Researcher: The target is an ABM domain-containing protein from Pseudomonadota.

Target sequence: MKHLIVSYAIKPDLVEENARLIRAVFDELNAQSPKGLRYAALRDDNGRFVHIVEQADGAPGLEEHASFRAFQKSFGDRCSARPEVRELAIIGAYAMMQDAAEYPAAG

Starting nanobody, numbered sequentially along its chain: DVQLVESGGGLVQAGGSLRLSCAASGFTFSLAAMYWGRQAPGKGREWVSGIGINSRSTAYASSVKGRFTISRDNAKNTLYLQMNNLKPEDTALYYCVKGDFPYLNPEEVFGGFAYWGQGTQVTVSS

Predicted complex (target, then binder):
Amino acid sequence: MKHLIVSYAIKPDLVEENARLIRAVFDELNAQSPKGLRYAALRDDNGRFVHIVEQADGAPGLEEHASFRAFQKSFGDRCSARPEVRELAIIGAYAMMQDAAEYPAAG
Amino acid sequence: DVQLVESGGGLVQAGGSLRLSCAASGFTFSLAAMYWGRQAPGKGREWVSGIGINSRSTAYASSVKGRFTISRDNAKNTLYLQMNNLKPEDTALYYCVKGDFPYLNPEEVFGGFAYWGQGTQVTVSS
């Protein structure tokens, strides 16, 4: 299981396009429900994006999805600075990232 | 600082073989998608081959598919290109390239913030 964080800044005029491309990735992933992948993408108000990816060894990578290839097209040209990539070890995680359903499981 | 130092180029007759190496330092090699690019005399740069951080992820330009093989040794921080059945049109300066993103994206090798080495010359005579 690989745990990656990718952080980058997007040129101001391209922030919403970058977000739209990412949303299309999640639309595809939610429809297909692939195994061996957990993935979140976040943004701040200043055009910085963070992707957190957990991927099982041997599972297909994100680049096997058409929407992810579309996101990657011209990605470097959208960036205002060099992206940063790190592999991380998990210390812990608790009820993260998604809005709780109307009925949170544990509260 | 990122450093990419190519070696293994040279003069070879058509039909011959060469193996290029790229010694990488200044970044976590195992977290980078890596590529070979080339530039023939009087022409623009083109991508040749790429390899992702997943060892199953490789890509080749149509002009080299079946003749060239990309590989990596993460323990040695080294990228390789085995070039077989070389043709005069393969004559070019060959570059090692570090991508911006961990996933394989050959079209990105010419844009963004990719790092390029200084290159190693391959000359194929008829």

Modeller: All structures and binding changes here are computed predictions, not laboratory measurements.

Researcher: The first mutant is Ser57Ile, in the binder's CDR2 loop, where the serine only grazes target Glu63. Is predicted binding enhanced?

Modeller: No, it is essentially unaltered, so the start remains the running best. Isoleucine rests against target Glu63 and Glu64. Binder Arg56 gains a hydrogen bond to target Ala59's backbone, while binder Tyr103 loses one to target Gln55, so the changes may cancel.

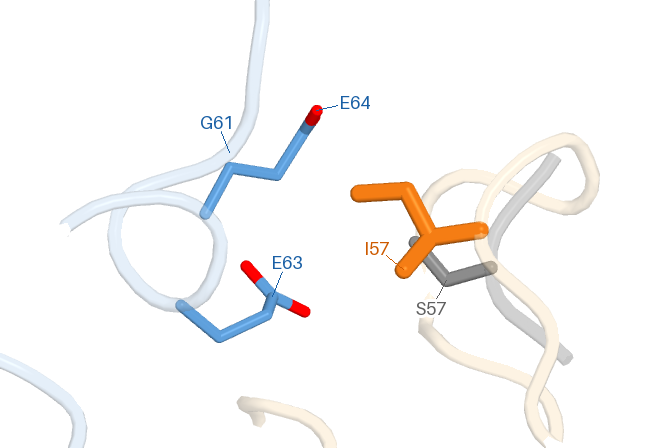
Ser57Ile, with the old side chain gray, the new one orange, and target Gly61, Glu63 and Glu64 blue. Only one of the repeated predictions is pictured each time, with dashes for its possible hydrogen bonds; the text counts only contacts that most of the models share.

Researcher: Binder Leu31, in CDR1, lies against target strand residues Val85, Arg86 and Glu87. True or false: Leu31Glu would outperform the running best in predicted binding.

Modeller: False, it is expected to underperform. Glutamate hydrogen-bonds to target Glu87's backbone but leaves Val85 and brings its negative charge near Glu87's. Repulsion and lost hydrophobic contact probably outweigh the new bond.

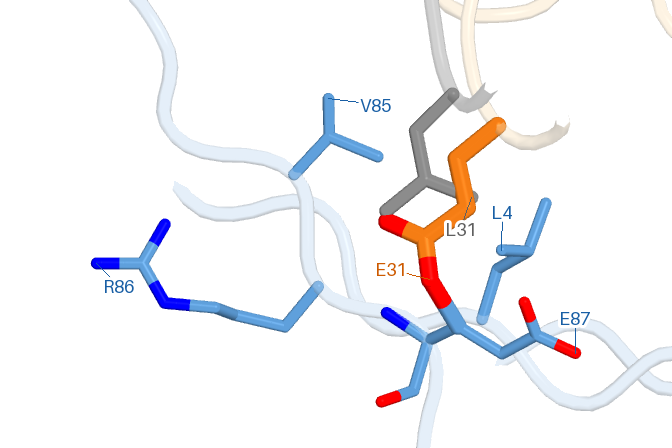
Leu31Glu beside target Leu4, Val85, Arg86 and Glu87.

Researcher: Will Leu31Gln, a neutral amide against that same strand, let the modelled binder engage more strongly?

Modeller: No, less strongly in the prediction. Glutamine touches target Leu4 and hydrogen-bonds to Glu87, but gives up Val85 and Arg86. Both polar swaps lose Val85, suggesting that leucine's fit matters beyond avoiding a charge.

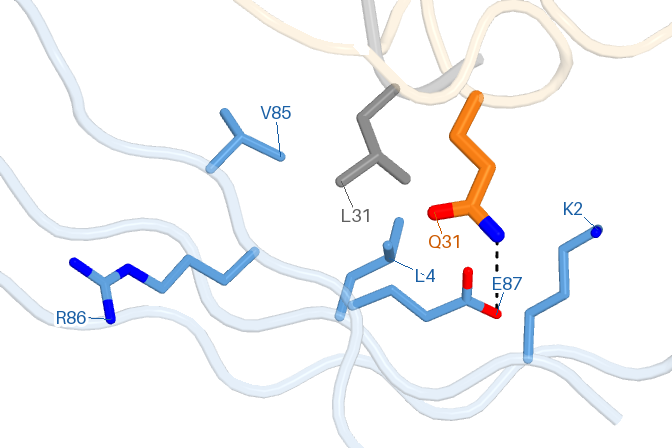
Leu31Gln with target Lys2, Leu4, Val85, Arg86 and Glu87.

Researcher: In CDR3, binder Tyr103 hydrogen-bonds to target Gln55 and nestles against Gly61, Leu62, Glu63 and Phe68. Does Tyr103Ser enhance predicted binding?

Modeller: No, it is greatly diminished. Serine keeps only target Glu63. Binder Leu104 loses its backbone hydrogen bonds to target Glu63 and Gln72, and binder Asn105 its bond to target Gln72. The ring probably supports this whole stretch of loop.

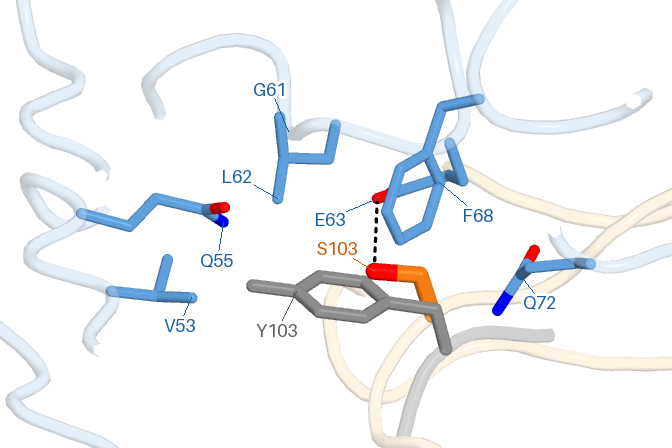
Tyr103Ser among target Gln55, Leu62, Glu63, Phe68 and Gln72.

Researcher: Tyr103Gly removes that side chain from beside target Leu62 and Phe68 altogether. True or false: it would beat the running best in modelled binding.

Modeller: False, it is predicted to fall short. The ring's contacts vanish, and glycine's backbone bonds to target Gln72 in place of binder Leu104's. That substitute bond may be why it suffers less than serine.

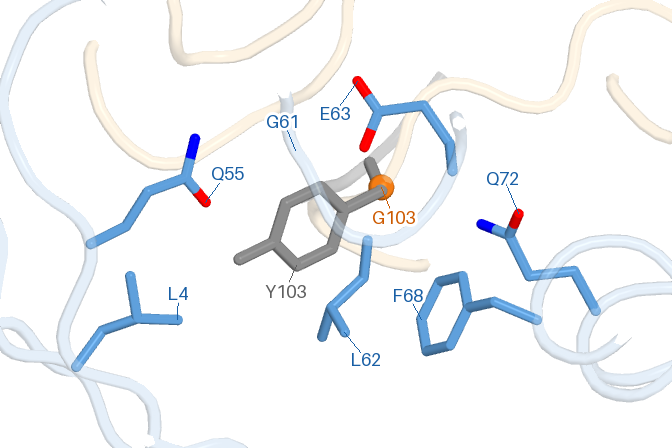
Tyr103Gly with target Gln55, Leu62, Glu63, Phe68 and Gln72.

Researcher: Binder Pro102, in CDR3, sits on target strand residues Leu4, Val6 and Val85. Will Pro102Glu make predicted engagement stronger?

Modeller: No, weaker. Glutamate retains only target Leu4, and binder Phe101 loses target Phe71. A carboxylate likely suits this hydrophobic patch poorly, and the loop also gives up proline's rigidity.

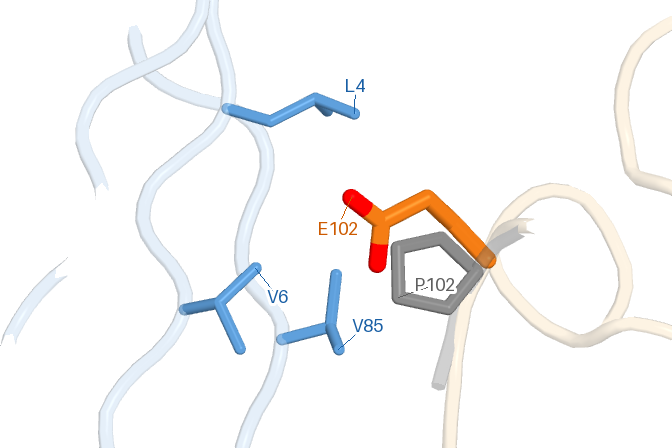
Pro102Glu against target Leu4, Val6 and Val85.

Researcher: Binder Glu108, also in CDR3, touches target Ser74 and hydrogen-bonds to the backbone of Ser74, Phe75 and Gly76. Is modelled binding enhanced by Glu108His?

Modeller: No, it is essentially unchanged. Histidine merely brushes target Gln72 and Phe75, and binder Tyr103 loses its bond to target Gln55. However, binder Glu107 now meets target Lys73 and bonds to Ser74's backbone, which may compensate.

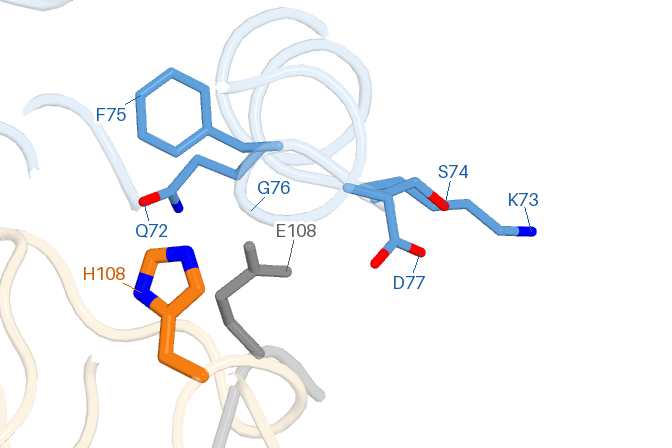
Glu108His alongside target residues Gln72 through Asp77.

Researcher: Pro102Tyr puts an aromatic ring where proline meets target Leu4, Val6 and Val85. True or false: its predicted binding would surpass that of the running best.

Modeller: False, it would rank lower. Tyrosine reaches only target Leu4, while other CDR3 residues lose contact with target Phe71 and Pro83 and a hydrogen bond to Glu63. It seems too bulky to sit where proline does.

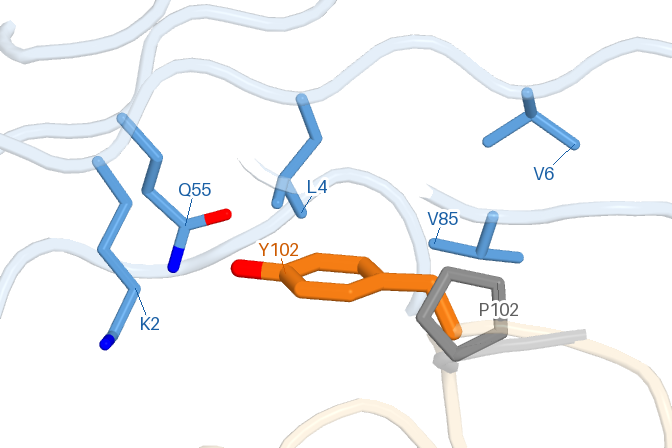
Pro102Tyr with target Lys2, Leu4, Val6, Gln55 and Val85.

Researcher: Will Pro102Lys, at that same hydrophobic patch, let the modelled binder engage more strongly?

Modeller: No, far less strongly in the prediction. The binder cannot be placed reliably, so there are no contacts to interpret. Taken together, the swaps here suggest a need for proline's compact, nonpolar ring.

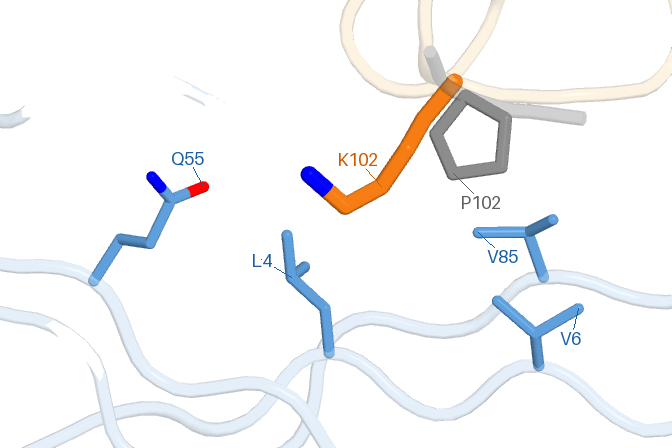
Pro102Lys with target Leu4, Val6, Gln55 and Val85.

Researcher: Binder Arg56, in CDR2, hydrogen-bonds to target Gly58's backbone. Does the charge reversal Arg56Glu enhance predicted binding?

Modeller: No, it stays much the same. Glutamate loses the bond and only skims target Gly58, so that link to a target loop probably contributes little.

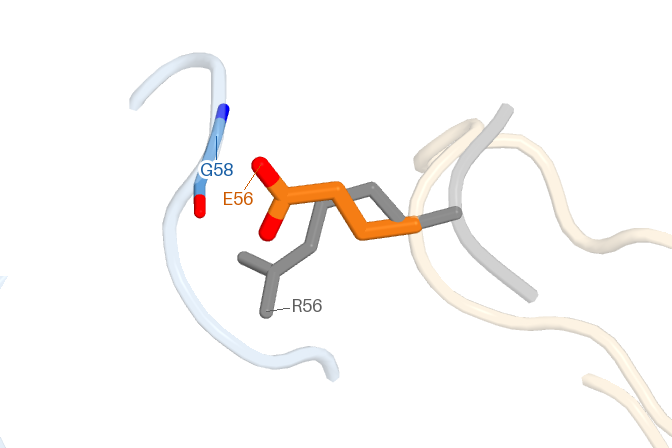
Arg56Glu near target Gly58.

Researcher: Tyr103Lys replaces the ring lying against target Leu62, Glu63 and Phe68 with a positively charged chain. True or false: it would outperform the running best in computed binding.

Modeller: False, it is predicted to underperform by a wide margin, with no dependable binding arrangement. Any attraction to target Glu63 apparently cannot replace the ring's packing.

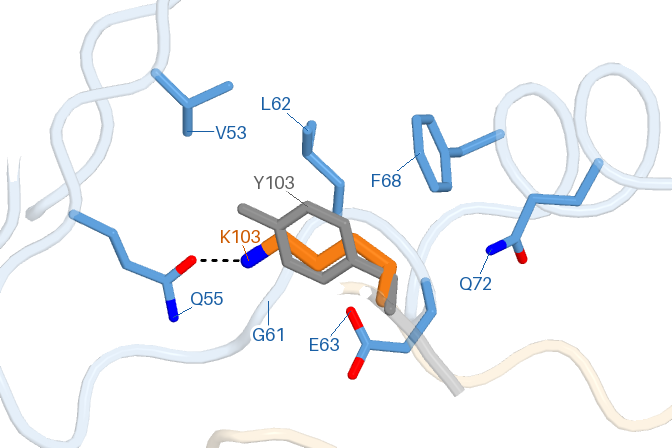
Tyr103Lys with target Gln55, Leu62, Glu63 and Phe68.

Researcher: Arg56Asn shortens the side chain that reaches target Gly58's backbone. Will the binder be expected to engage more strongly?

Modeller: No, about as strongly. Asparagine makes no lasting target contact, which supports the inference that the arginine's bond is dispensable.

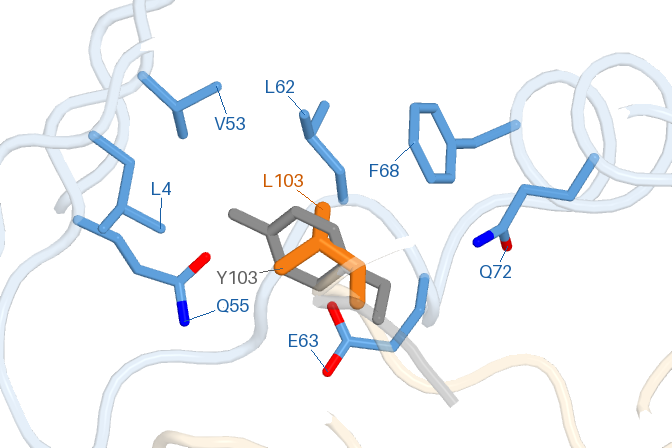
Arg56Asn with target Gly58.

Researcher: Tyr103Leu keeps a hydrophobic group where tyrosine meets target Leu62 and Phe68 and bonds to Gln55. Is predicted binding enhanced?

Modeller: No, it is diminished. Leucine still touches target Leu62, Glu63 and Phe68, but binder Leu104 loses its backbone bond to target Glu63, and binder Phe113 leaves target Pro83. Hydrophobicity alone seems insufficient without tyrosine's size and shape.

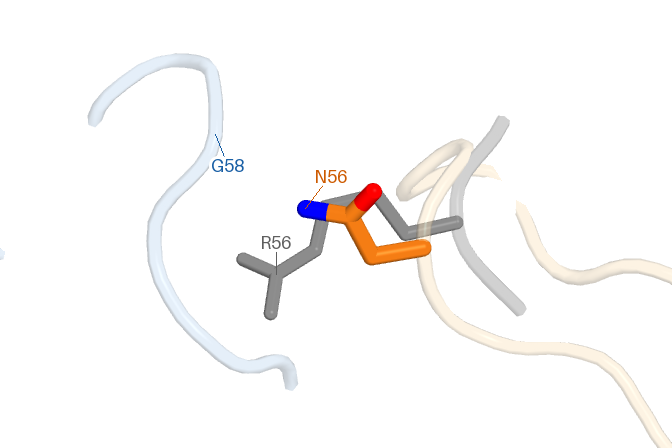
Tyr103Leu among target Gln55, Leu62, Glu63 and Phe68.

Researcher: True or false: Tyr103Asp, a short acid in place of that same ring, would beat the running best in predicted binding.

Modeller: False, it would do worse. Aspartate touches target Phe68 but sits near the like charge of Glu63, and binder Leu104 and Phe113 suffer the same losses as with leucine. Repulsion may contribute, though the missing ring is common to every swap here.

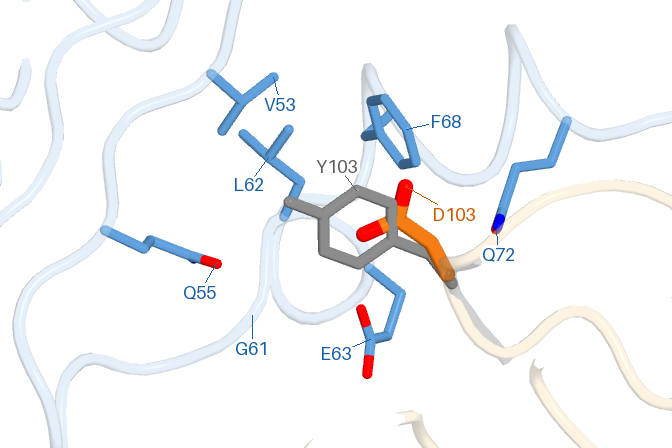
Tyr103Asp beside target Gln55, Leu62, Glu63 and Phe68.

Researcher: Binder Phe113, in CDR3, spreads over the target stretch from Cys79 to Pro83, and its backbone bonds to target Arg82. Will Phe113Leu let the modelled binder engage more strongly?

Modeller: Yes, more strongly in the prediction, and this mutant becomes the running best. Leucine contacts just target Arg82, keeping the backbone bond. Binder Glu107 gains contacts with target Lys73 and Ser74, but those also appear with Pro102Glu and Glu108His, neither an improvement. A smaller side chain may let the loop settle better, though the contacts do not establish why.

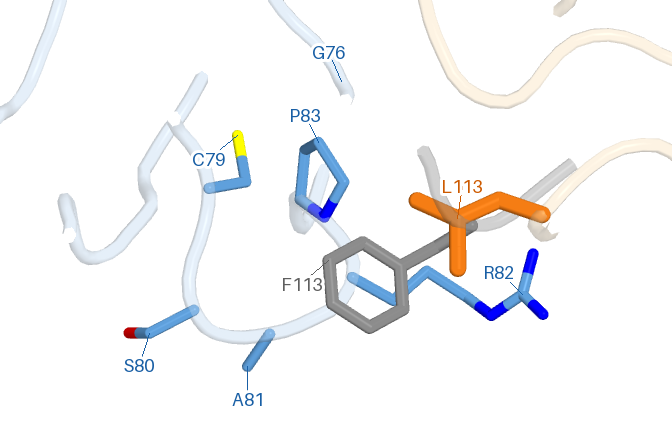
Phe113Leu with target Gly76 and Cys79 through Pro83.

Researcher: With Phe113Leu carried forward, Glu107Tyr replaces the CDR3 glutamate that touches target Lys73 and bonds to Ser74's backbone. Is predicted binding enhanced?

Modeller: No, it is reduced. Tyrosine lies against target Arg69 instead, and contacts shift elsewhere, with binder Asp100 leaving target Arg82. Releasing the target loop at Lys73 and Ser74 probably costs more than the new contacts repay.

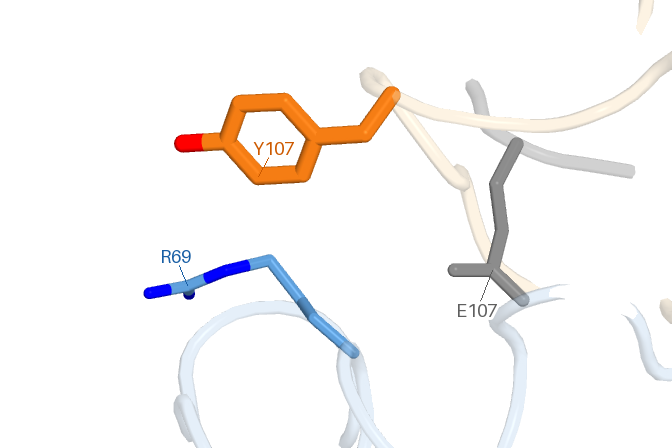
Glu107Tyr near target Arg69, with the old binder laid onto the new pose.

Researcher: Leu31Phe enlarges the binder side chain resting on target Val85, Arg86 and Glu87. True or false: it would outperform the running best in modelled binding.

Modeller: False, it is predicted to fall far behind. Phenylalanine meets target Lys2, Leu4 and Glu87, and binder Leu113 loses its backbone bond to target Arg82. Like the polar swaps, it gives up target Val85, and its bulk may also shift the binder.

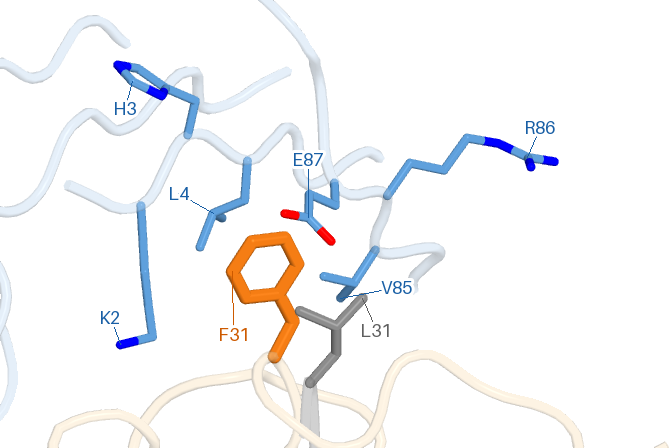
Leu31Phe with target Lys2, Leu4, Val85, Arg86 and Glu87.

Researcher: Binder Ala32, in CDR1, has no consistent contact with the target. Will Ala32Tyr make predicted engagement stronger?

Modeller: Yes, stronger, so it joins Phe113Leu in the running best. Tyrosine reaches target Val85, probably extending the hydrophobic cover supplied by binder Leu31 and Pro102 without displacing either.

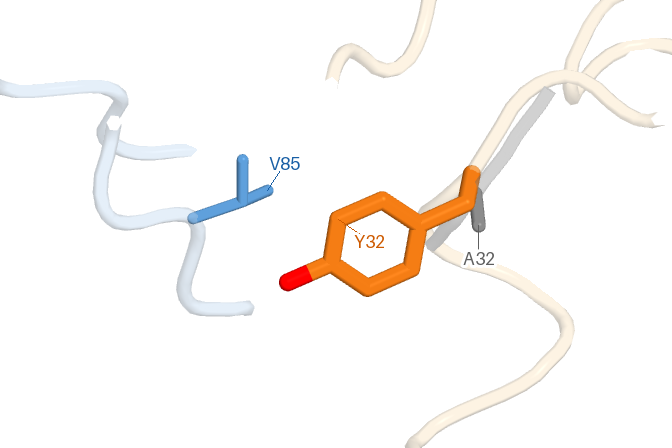
Ala32Tyr beside target Val85.

Researcher: Binder Gly111, in CDR3, makes no sustained target contact. Is predicted binding enhanced by Gly111Ser?

Modeller: No, it is essentially unaltered, and glycine stays. Serine finds no steady partner on the target either, which likely explains the tie.

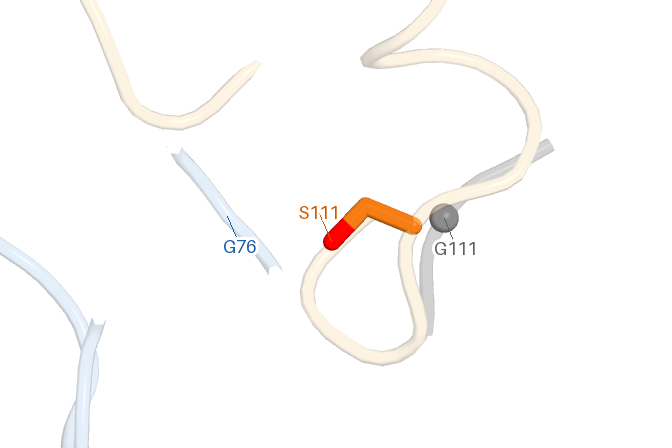
Gly111Ser with target Gly76.

Researcher: Which design is best overall?

Modeller: The one carrying Ala32Tyr/Phe113Leu, which is predicted to bind far better than the start and has a confidently modelled interface.

Its sequence: DVQLVESGGGLVQAGGSLRLSCAASGFTFSLYAMYWGRQAPGKGREWVSGIGINSRSTAYASSVKGRFTISRDNAKNTLYLQMNNLKPEDTALYYCVKGDFPYLNPEEVFGGLAYWGQGTQVTVSS

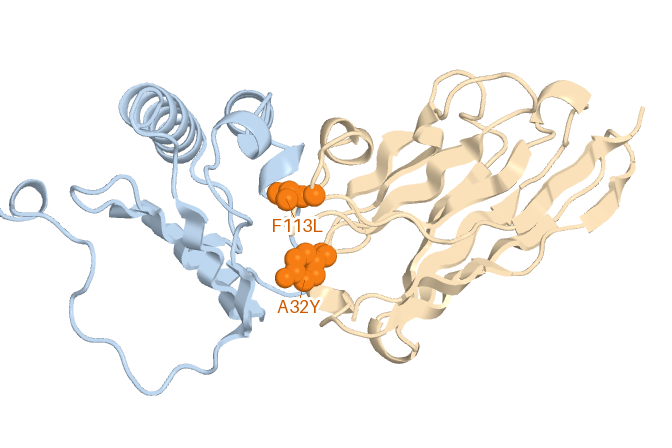
The whole final complex, with the target pale blue, the binder pale orange and the Ala32Tyr/Phe113Leu side chains as orange spheres.

Researcher: What does this target want from a binder?

Modeller: The predictions favor a closely fitted hydrophobic core in CDR3. Binder Pro102 supplies a compact ring over target Leu4, Val6 and Val85. Binder Tyr103 supplies an aromatic ring against target Leu62, Glu63 and Phe68, while its bond to Gln55 appears dispensable. Binder Phe101 covers target Val6, Phe68 and Phe75, although no swap tests it. In CDR1, leucine at 31 and tyrosine at 32 are favored, both meeting target Val85.

Around that core, the favored design keeps hydrogen bonds from binder Leu104 and Asn105 to target Gln72, from binder Glu107 to target Ser74, and from binder Leu113 and Tyr115 to target Arg82, which also forms a salt bridge with binder Asp100. Leucine is preferred over phenylalanine at 113 despite touching less of the target. Binder positions 56, 57, 108 and 111 tolerate the swaps tried without benefiting.

The predictions argue against charge at binder positions 31, 102 and 103, a polar amide at 31, aromatic bulk at 31, 102 or 107, and removing the ring at 103.